Our target was a DUF722 domain-containing protein from Leuconostoc. The site was a largely helical surface, with a strip of hydrophobic side chains bordered by charged ones.

The target had this sequence: MADRIDRYLSDYYSGVIDMQIKLRKIELQTPETVDENIGGGTAQNKENRVLDNQLIIEESDYALQSFIRDKWCMSNFLKILTEEERAMLSLRYDRRRKRSWSQVARMLSKSESQCHRDLQNIKQIYRKSVFAYQPVDNSE

The starting design was a 67-residue minibinder: GEEEQRKRYAEIELELKLRLQELLKEYDAAQRAVAEEGTPAAKARLFSVFREMMETLARYREARAKQ

Backbone model:
Amino acid sequence: MADRIDRYLSDYYSGVIDMQIKLRKIELQTPETVDENIGGGTAQNKENRVLDNQLIIEESDYALQSFIRDKWCMSNFLKILTEEERAMLSLRYDRRRKRSWSQVARMLSKSESQCHRDLQNIKQIYRKSVFAYQPVDNSE
Amino acid sequence: GEEEQRKRYAEIELELKLRLQELLKEYDAAQRAVAEEGTPAAKARLFSVFREMMETLARYREARAKQ
Repeated sequence: MADRIDRYLSDYYSGVIDMQIKLRKIELQTPETVDENIGGGTAQNKENRVLDNQLIIEESDYALQSFIRDKWCMSNFLKILTEEERAMLSLRYDRRRKRSWSQVARMLSKSESQCHRDLQNIKQIYRKSVFAYQPVDNSE
Repeated sequence: GEEEQRKRYAEIELELKLRLQELLKEYDAAQRAVAEEGTPAAKARLFSVFREMMETLARYREARAKQ
């Protein structure tokens, strides 16, 4: 059974978190950029205010900042691992490639059992790290 | 059962992810067309792509939640 760490690794290596960041930024674009409202002031002044307001909206958006924080936390967690450990995770968790553990083991010249042991050790390090995701009670 | 449902929604999620990636390319192109041409047709195209992208994103998020 896949656990939450598997999902975080998958989201990171499969490009999902980058896609979610980009899509959330698009969701936050002001209606004026996709609306035909041509408001007061000059067009240049309105455009500058729209860009400034968008940055404020993005910096204030909890969901967007949570995606960015999650990416930052995973990136920094991965820095404490060895290059071999990161390579194993990259090969396995880019789900677009659909590699089995036996394929990953062969590419790294390791047994599948050793890959599973290495993964469990990595997950233990993650659970104890300061970069681990900490769920918060969500309002609906 | 429950495992087959999770696998089915994982397949739907993957399909919707691929569609979202295509829509993001179309959205970027539509934004450029509005910036370069500024015609009502270019703006209508941008709104159309935006709407489809948001609808697809909602379905994508639902498929993830059902796993």

All the structures were computed rather than measured, so every effect on binding should be taken as a prediction.

Two binder helices met the site. From the first, L20, L24 and Y27 lay along target M19, L23 and I26. From the second, F50, M53, L57 and Y60 covered the same strip, while R61 and R64 paired with target E27 and D11. Each mutant was made from, and compared with, the best binder so far, which I'll call the template.

Mutant 1 combined K17->Q, F47->L and R64->A, and was predicted to bind far better. On the first helix, glutamine kept the lysine's hydrogen bond to the target's S14 backbone and its packing against V16 and M19, without placing a positive charge beside target R96. That relief may have helped, since binder L14 now settled against target R95 and R96. On the second helix, position 47 let go of target D35, and position 64 lost both a salt bridge to target D11 and a like-charge encounter with R7. Binder E13 paired with that arginine, while binder D28 parted from target K22. No substitution was tested alone, and all three went forward as the new template.

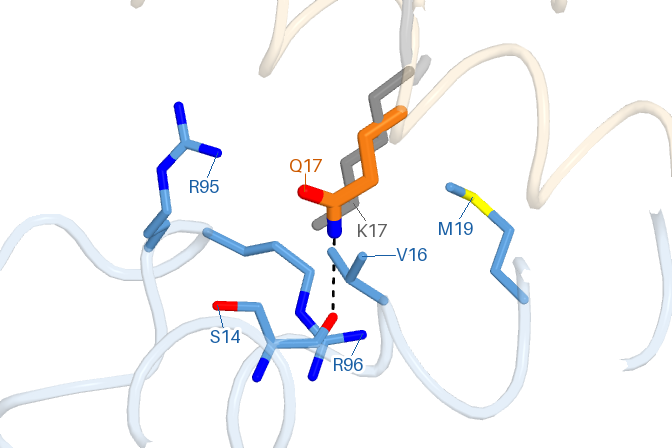
K17->Q is shown near target S14, V16, M19 and R96, with the old side chain gray, the new one orange and target residues blue. Only one of the repeated predictions is pictured each time, with dashes for its possible hydrogen bonds; the description keeps to bonds found in a majority of the models.

With L14->F and R61->A, mutant 2 had a much weaker modelled interaction. Leucine had rested against target R95 and R96, and arginine had bridged to target E27, despite the positive R24 nearby. The mutant could not be placed reliably, so a bulky ring and a missing charge pair were only possible explanations.

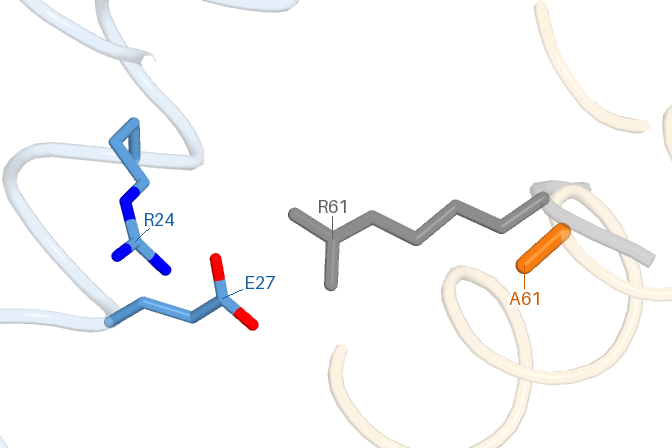
R61->A is shown by target R24 and E27, with the mutant overlaid on the template's pose.

Mutant 3 carried L14->G, Q21->H and M53->I, and predicted affinity fell sharply. Glycine had no side chain to offer target R95 and R96, and it tends to loosen helices. Histidine preserved the contact with target M19, but isoleucine reached only target I26, where methionine had also touched L23. Binder Q17 lost its hydrogen bond too, so several losses probably added up.

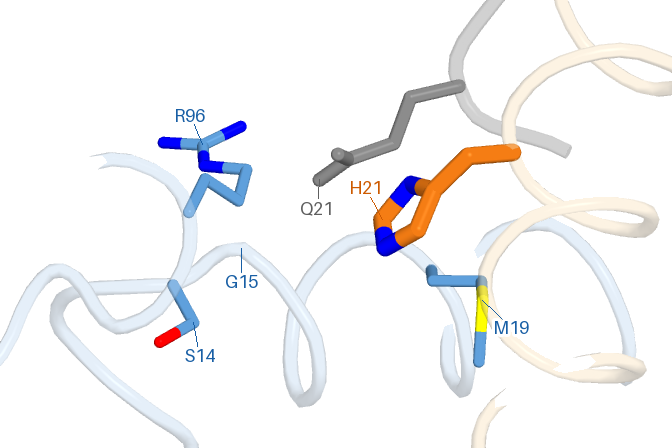
Q21->H is shown with target S14, G15, M19 and R96.

In mutant 4, A10->E and Y60->F left predicted affinity about the same. Binder position 10 hydrogen-bonded to target R95 through its own backbone, which either residue could supply. Phenylalanine lay against target M19 as tyrosine had, suggesting that the hydroxyl contributed little.

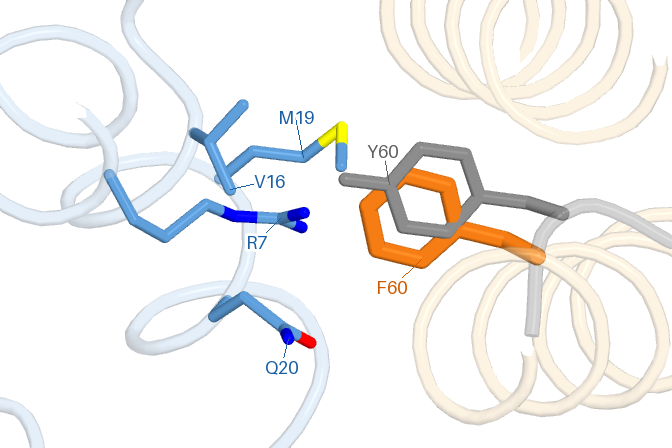
Y60->F is shown among target R7, V16, M19 and Q20.

Next came M53->L and R61->E, and mutant 5 was predicted to bind far worse. Methionine had spanned target L23 and I26, and arginine had paired with target E27. Reversing that charge would put two acids together, a plausible penalty, although there was no dependable complex in which to check it.

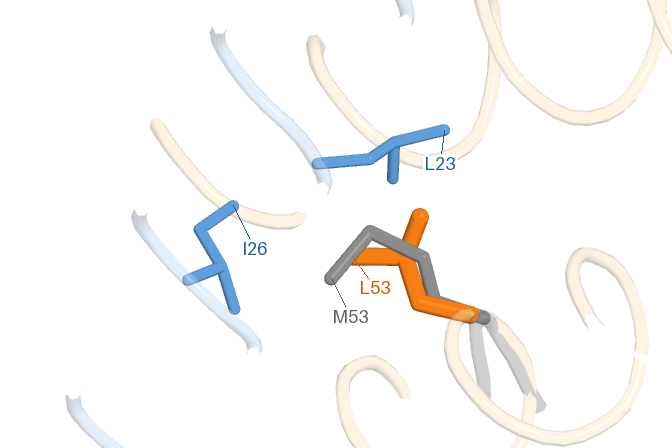
M53->L is shown beside target L23 and I26, using the template's pose.

Mutant 6 introduced two tryptophans, Q17->W and L57->W, and the modelled interaction got weaker. The first spread over target G15, V16, M19 and R96 but gave up the hydrogen bond to S14. The second kept target L23 and traded E27 for M19 and Q20. The binder shifted, gaining contacts around target T30 and V34 while its E13 lost the bridge to target R7. The large rings may have been accommodated at their neighbours' expense.

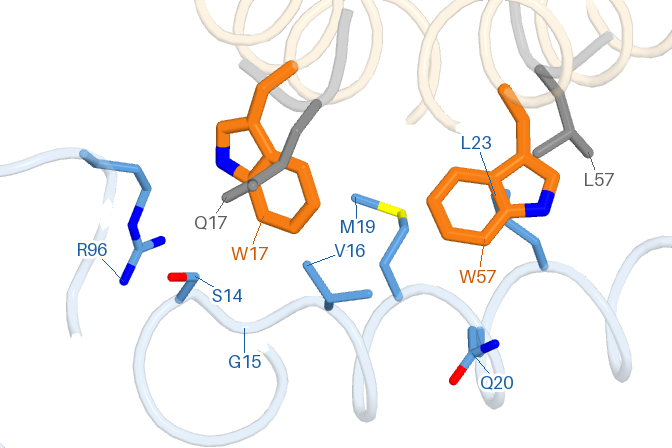
Q17->W and L57->W are shown with target S14, V16, M19, Q20, L23 and R96.

Mutant 7, with K7->E, Q17->F and F50->Y, was predicted to bind about as well as the template. Binder position 7 made no lasting contact with either charge. Phenylalanine at 17 lost the bond to target S14 but added packing against G15 and R96, so that bond appeared dispensable here. Tyrosine at 50 stayed on target I26 and also reached T30.

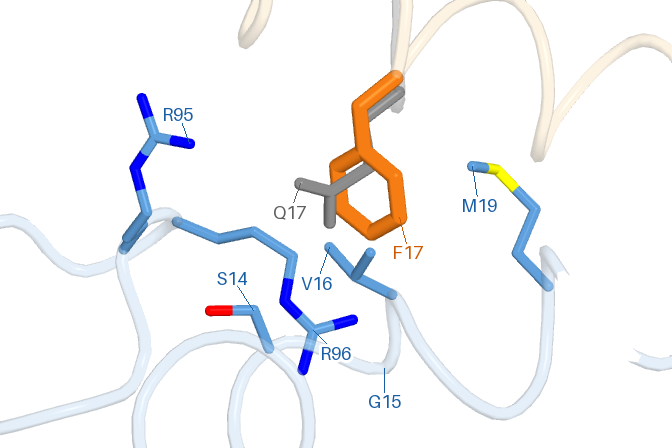
Q17->F is shown near target S14, G15, V16, M19 and R96.

For mutant 8, A10->L, L14->F and L20->R brought a large decrease in predicted affinity. Binder L20 had sat against target M19 and L23, a hydrophobic setting likely to suit arginine poorly. However, no trustworthy arrangement emerged, and phenylalanine at 14 had featured in an earlier large decrease, so the cause remained open.

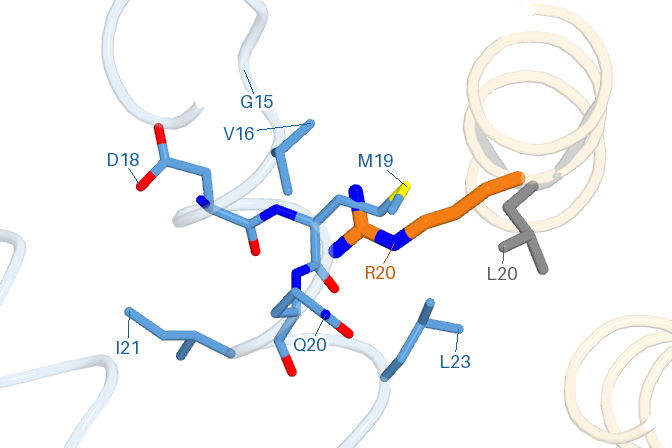
L20->R is overlaid on the template's pose near target V16, M19, Q20 and L23.

Mutant 9 contained L24->F, F50->L and L57->G, and was predicted to bind worse. The new ring at 24 retained target M19, K22 and L23 and added I26. On the second helix, though, leucine at 50 only grazed target I26, while glycine at 57 lost target E27 and hardly reached L23. The thinner packing there may have outweighed any gain on the first helix.

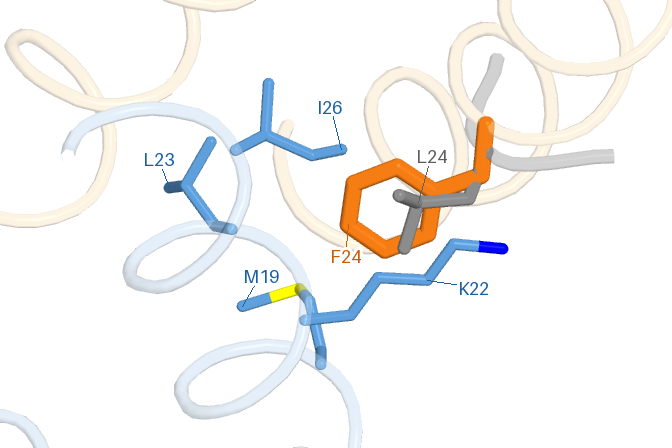
L24->F is shown against target M19, K22, L23 and I26.

When mutant 10 paired L24->F with Y27->F, the modelled interaction became far weaker. Leucine had covered target M19, K22 and L23, and tyrosine had leaned on I26. Both replacements were hydrophobic, yet the binder found no convincing placement. The contacts did not explain so large an effect.

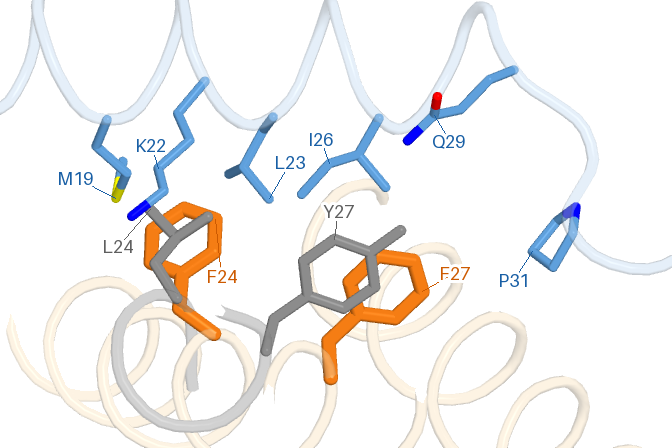
L24->F and Y27->F are shown with target M19, K22, L23, I26 and Q29.

Mutant 11 joined L24->F to R61->L, and predicted affinity dropped steeply. Leucine could not replace the arginine's salt bridge to target E27, and the ring added bulk where binder L24 had met the hydrophobic strip. With the binding geometry uncertain, either could have been responsible.

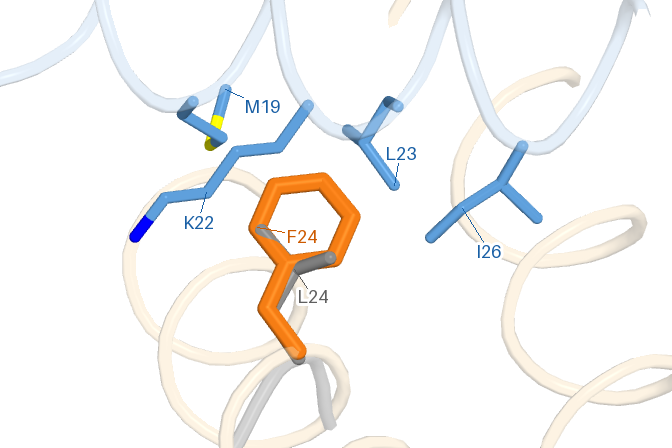
L24->F is shown in the template's pose beside target M19, K22, L23 and I26.

The substitutions in mutant 12 were E13->D and L57->P, and it was predicted to bind much worse. Aspartate shortened the side chain that had reached target R7. Proline replaced a leucine lying against target L23 and E27 and, lacking a backbone amide hydrogen, may have disrupted the second helix. No reliable complex was available to confirm this.

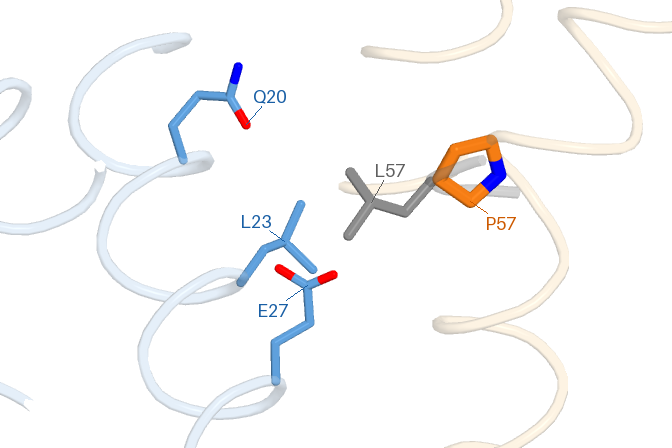
L57->P is superimposed on the template's pose by target Q20, L23 and E27.

In mutant 13, L20->I and L57->P greatly weakened the modelled interaction. Isoleucine put a branch close to the backbone where leucine had fitted against target M19 and L23. Placement was again uncertain, and the shared proline was the natural suspect, though it was never tested alone.

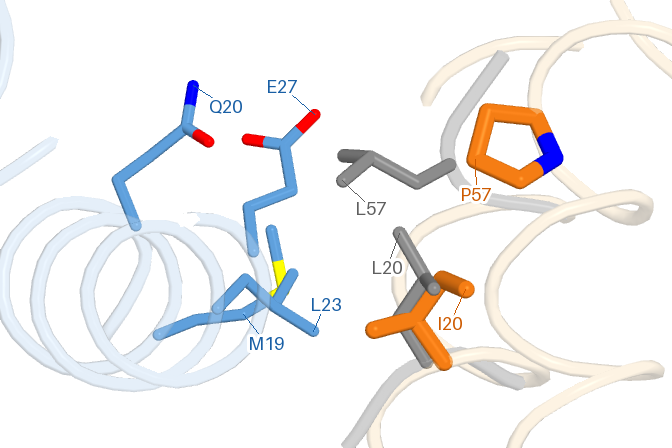
L20->I and L57->P are shown in the template's pose with target M19, Q20, L23 and E27.

Mutant 14 carried L24->Q and L57->E, and its predicted affinity was far lower. Both leucines had touched target L23, and with polar replacements the binder sat differently altogether. Glutamine hydrogen-bonded to target W72 and N76, while glutamate lay against W72 and formed a salt bridge with target R69. Those new partners apparently could not make up for the hydrophobic packing left behind.

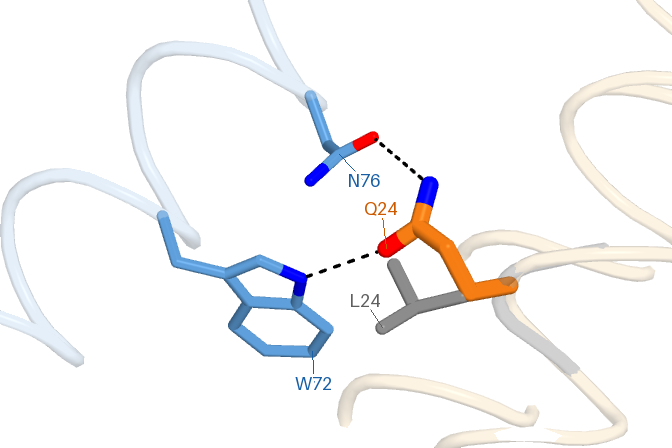
L24->Q is shown near target W72 and N76, with the old binder overlaid on the new pose.

With Q17->S, Y27->L and R61->T, mutant 15 was predicted to bind far worse. Smaller side chains replaced those that had met target S14, V16 and M19, then I26, then E27. Their new contacts could not be established. Every mutant lacking binder R61 had fared badly, which pointed to its salt bridge, although each carried other substitutions.

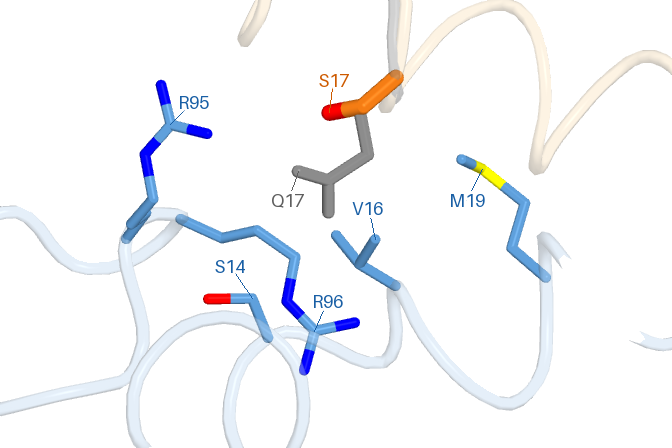
Q17->S is laid onto the template's pose near target S14, V16, M19 and R96.

Mutant 16 brought together E13->Y, F50->R and Y60->L, and predicted affinity decreased. Tyrosine forfeited the bridge to target R7 and merely brushed V16 and Q20. Arginine exchanged ring packing on target I26 for hydrogen bonds to the backbone of I26, E27 and Q29, plus contact with P31. Leucine at 60 scarcely reached target M19. The added hydrogen bonds seemed insufficient to offset those losses.

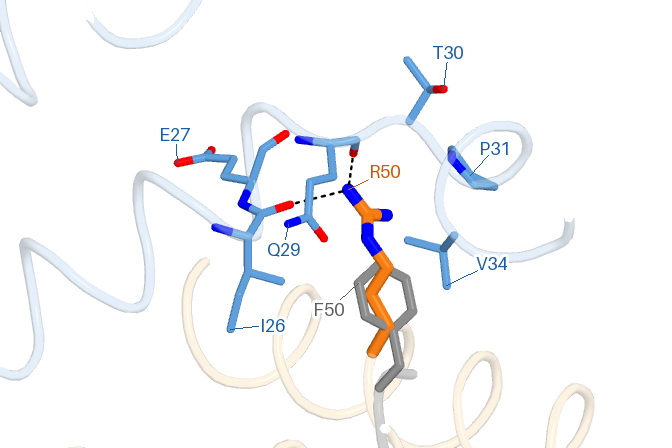
F50->R is shown with target I26, E27, Q29 and P31.

Mutant 17 combined F50->Y and A64->R, and the modelled interaction got stronger. Tyrosine kept a ring against target I26. Arginine formed a salt bridge with target D11 that alanine could not, although it also approached the positive R7. Elsewhere, binder E11 paired with target K98, and binder E13 came close to the like-charged target D11. The new bridges may have outweighed the repulsions, but neither substitution was isolated, and mutant 1 had improved while losing this same arginine. Both were carried into the new template.

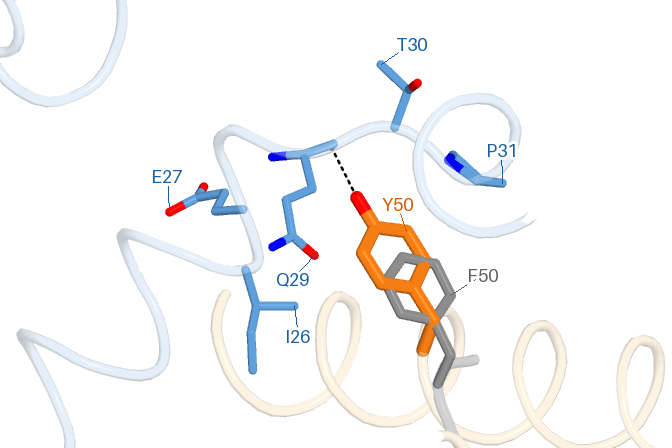
F50->Y is shown with target I26, E27, Q29, T30 and P31.

In mutant 18, E11->D and Q21->M left the modelled interaction essentially unchanged. The shorter acid lost the bridge to target K98 and only skimmed R95, while methionine kept target M19 and added G15. These effects may have been small, or may have cancelled, and the template stayed as it was.

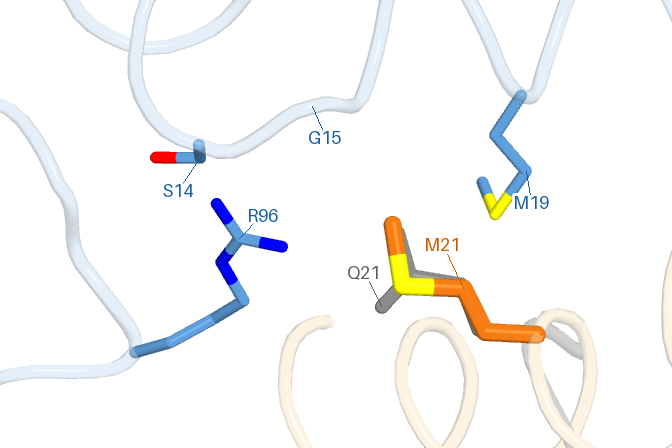
Q21->M is shown beside target S14, G15, M19 and R96.

The best design overall was therefore mutant 17. It differed from the start by K17->Q, F47->L and F50->Y, with position 64 back at arginine. Its interface was modelled with confidence, and it was predicted to bind far better than the starting design.

This was its sequence: GEEEQRKRYAEIELELQLRLQELLKEYDAAQRAVAEEGTPAAKARLLSVYREMMETLARYREARAKQ

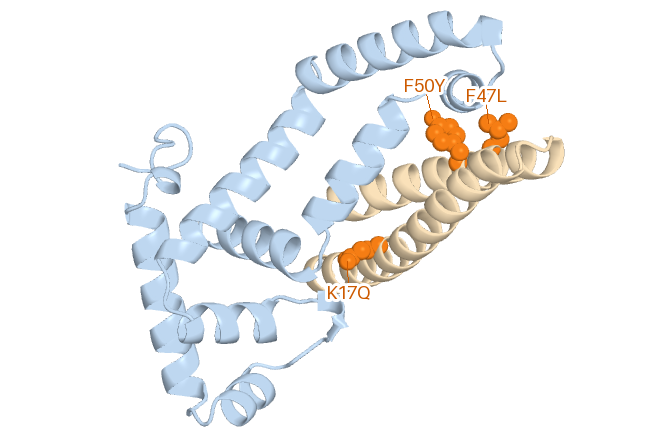
The whole final complex is shown with the target pale blue, the binder pale orange and the side chains that differ from the start as orange spheres.

So what did this target want from a binder? Because substitutions always came in groups, the lessons were inferences. The predictions favored hydrophobic cover for target M19, L23 and I26, supplied by binder leucines at 20, 24 and 57, methionine at 53, and aromatic rings at 27, 50 and 60. Near target R95 and R96, they favored leucine at binder position 14 and an uncharged residue at 17, where glutamine could also hydrogen-bond to the target backbone.

Around that core, they favored complementary charges, most consistently binder R61 opposite target E27, along with binder E13 opposite R7 and, less certainly, binder R64 opposite D11. They disfavored combinations that put proline or glycine into the contacting helices, made the core leucines polar, removed R61, or replaced interface leucines with bulky rings, even when those rings added contacts.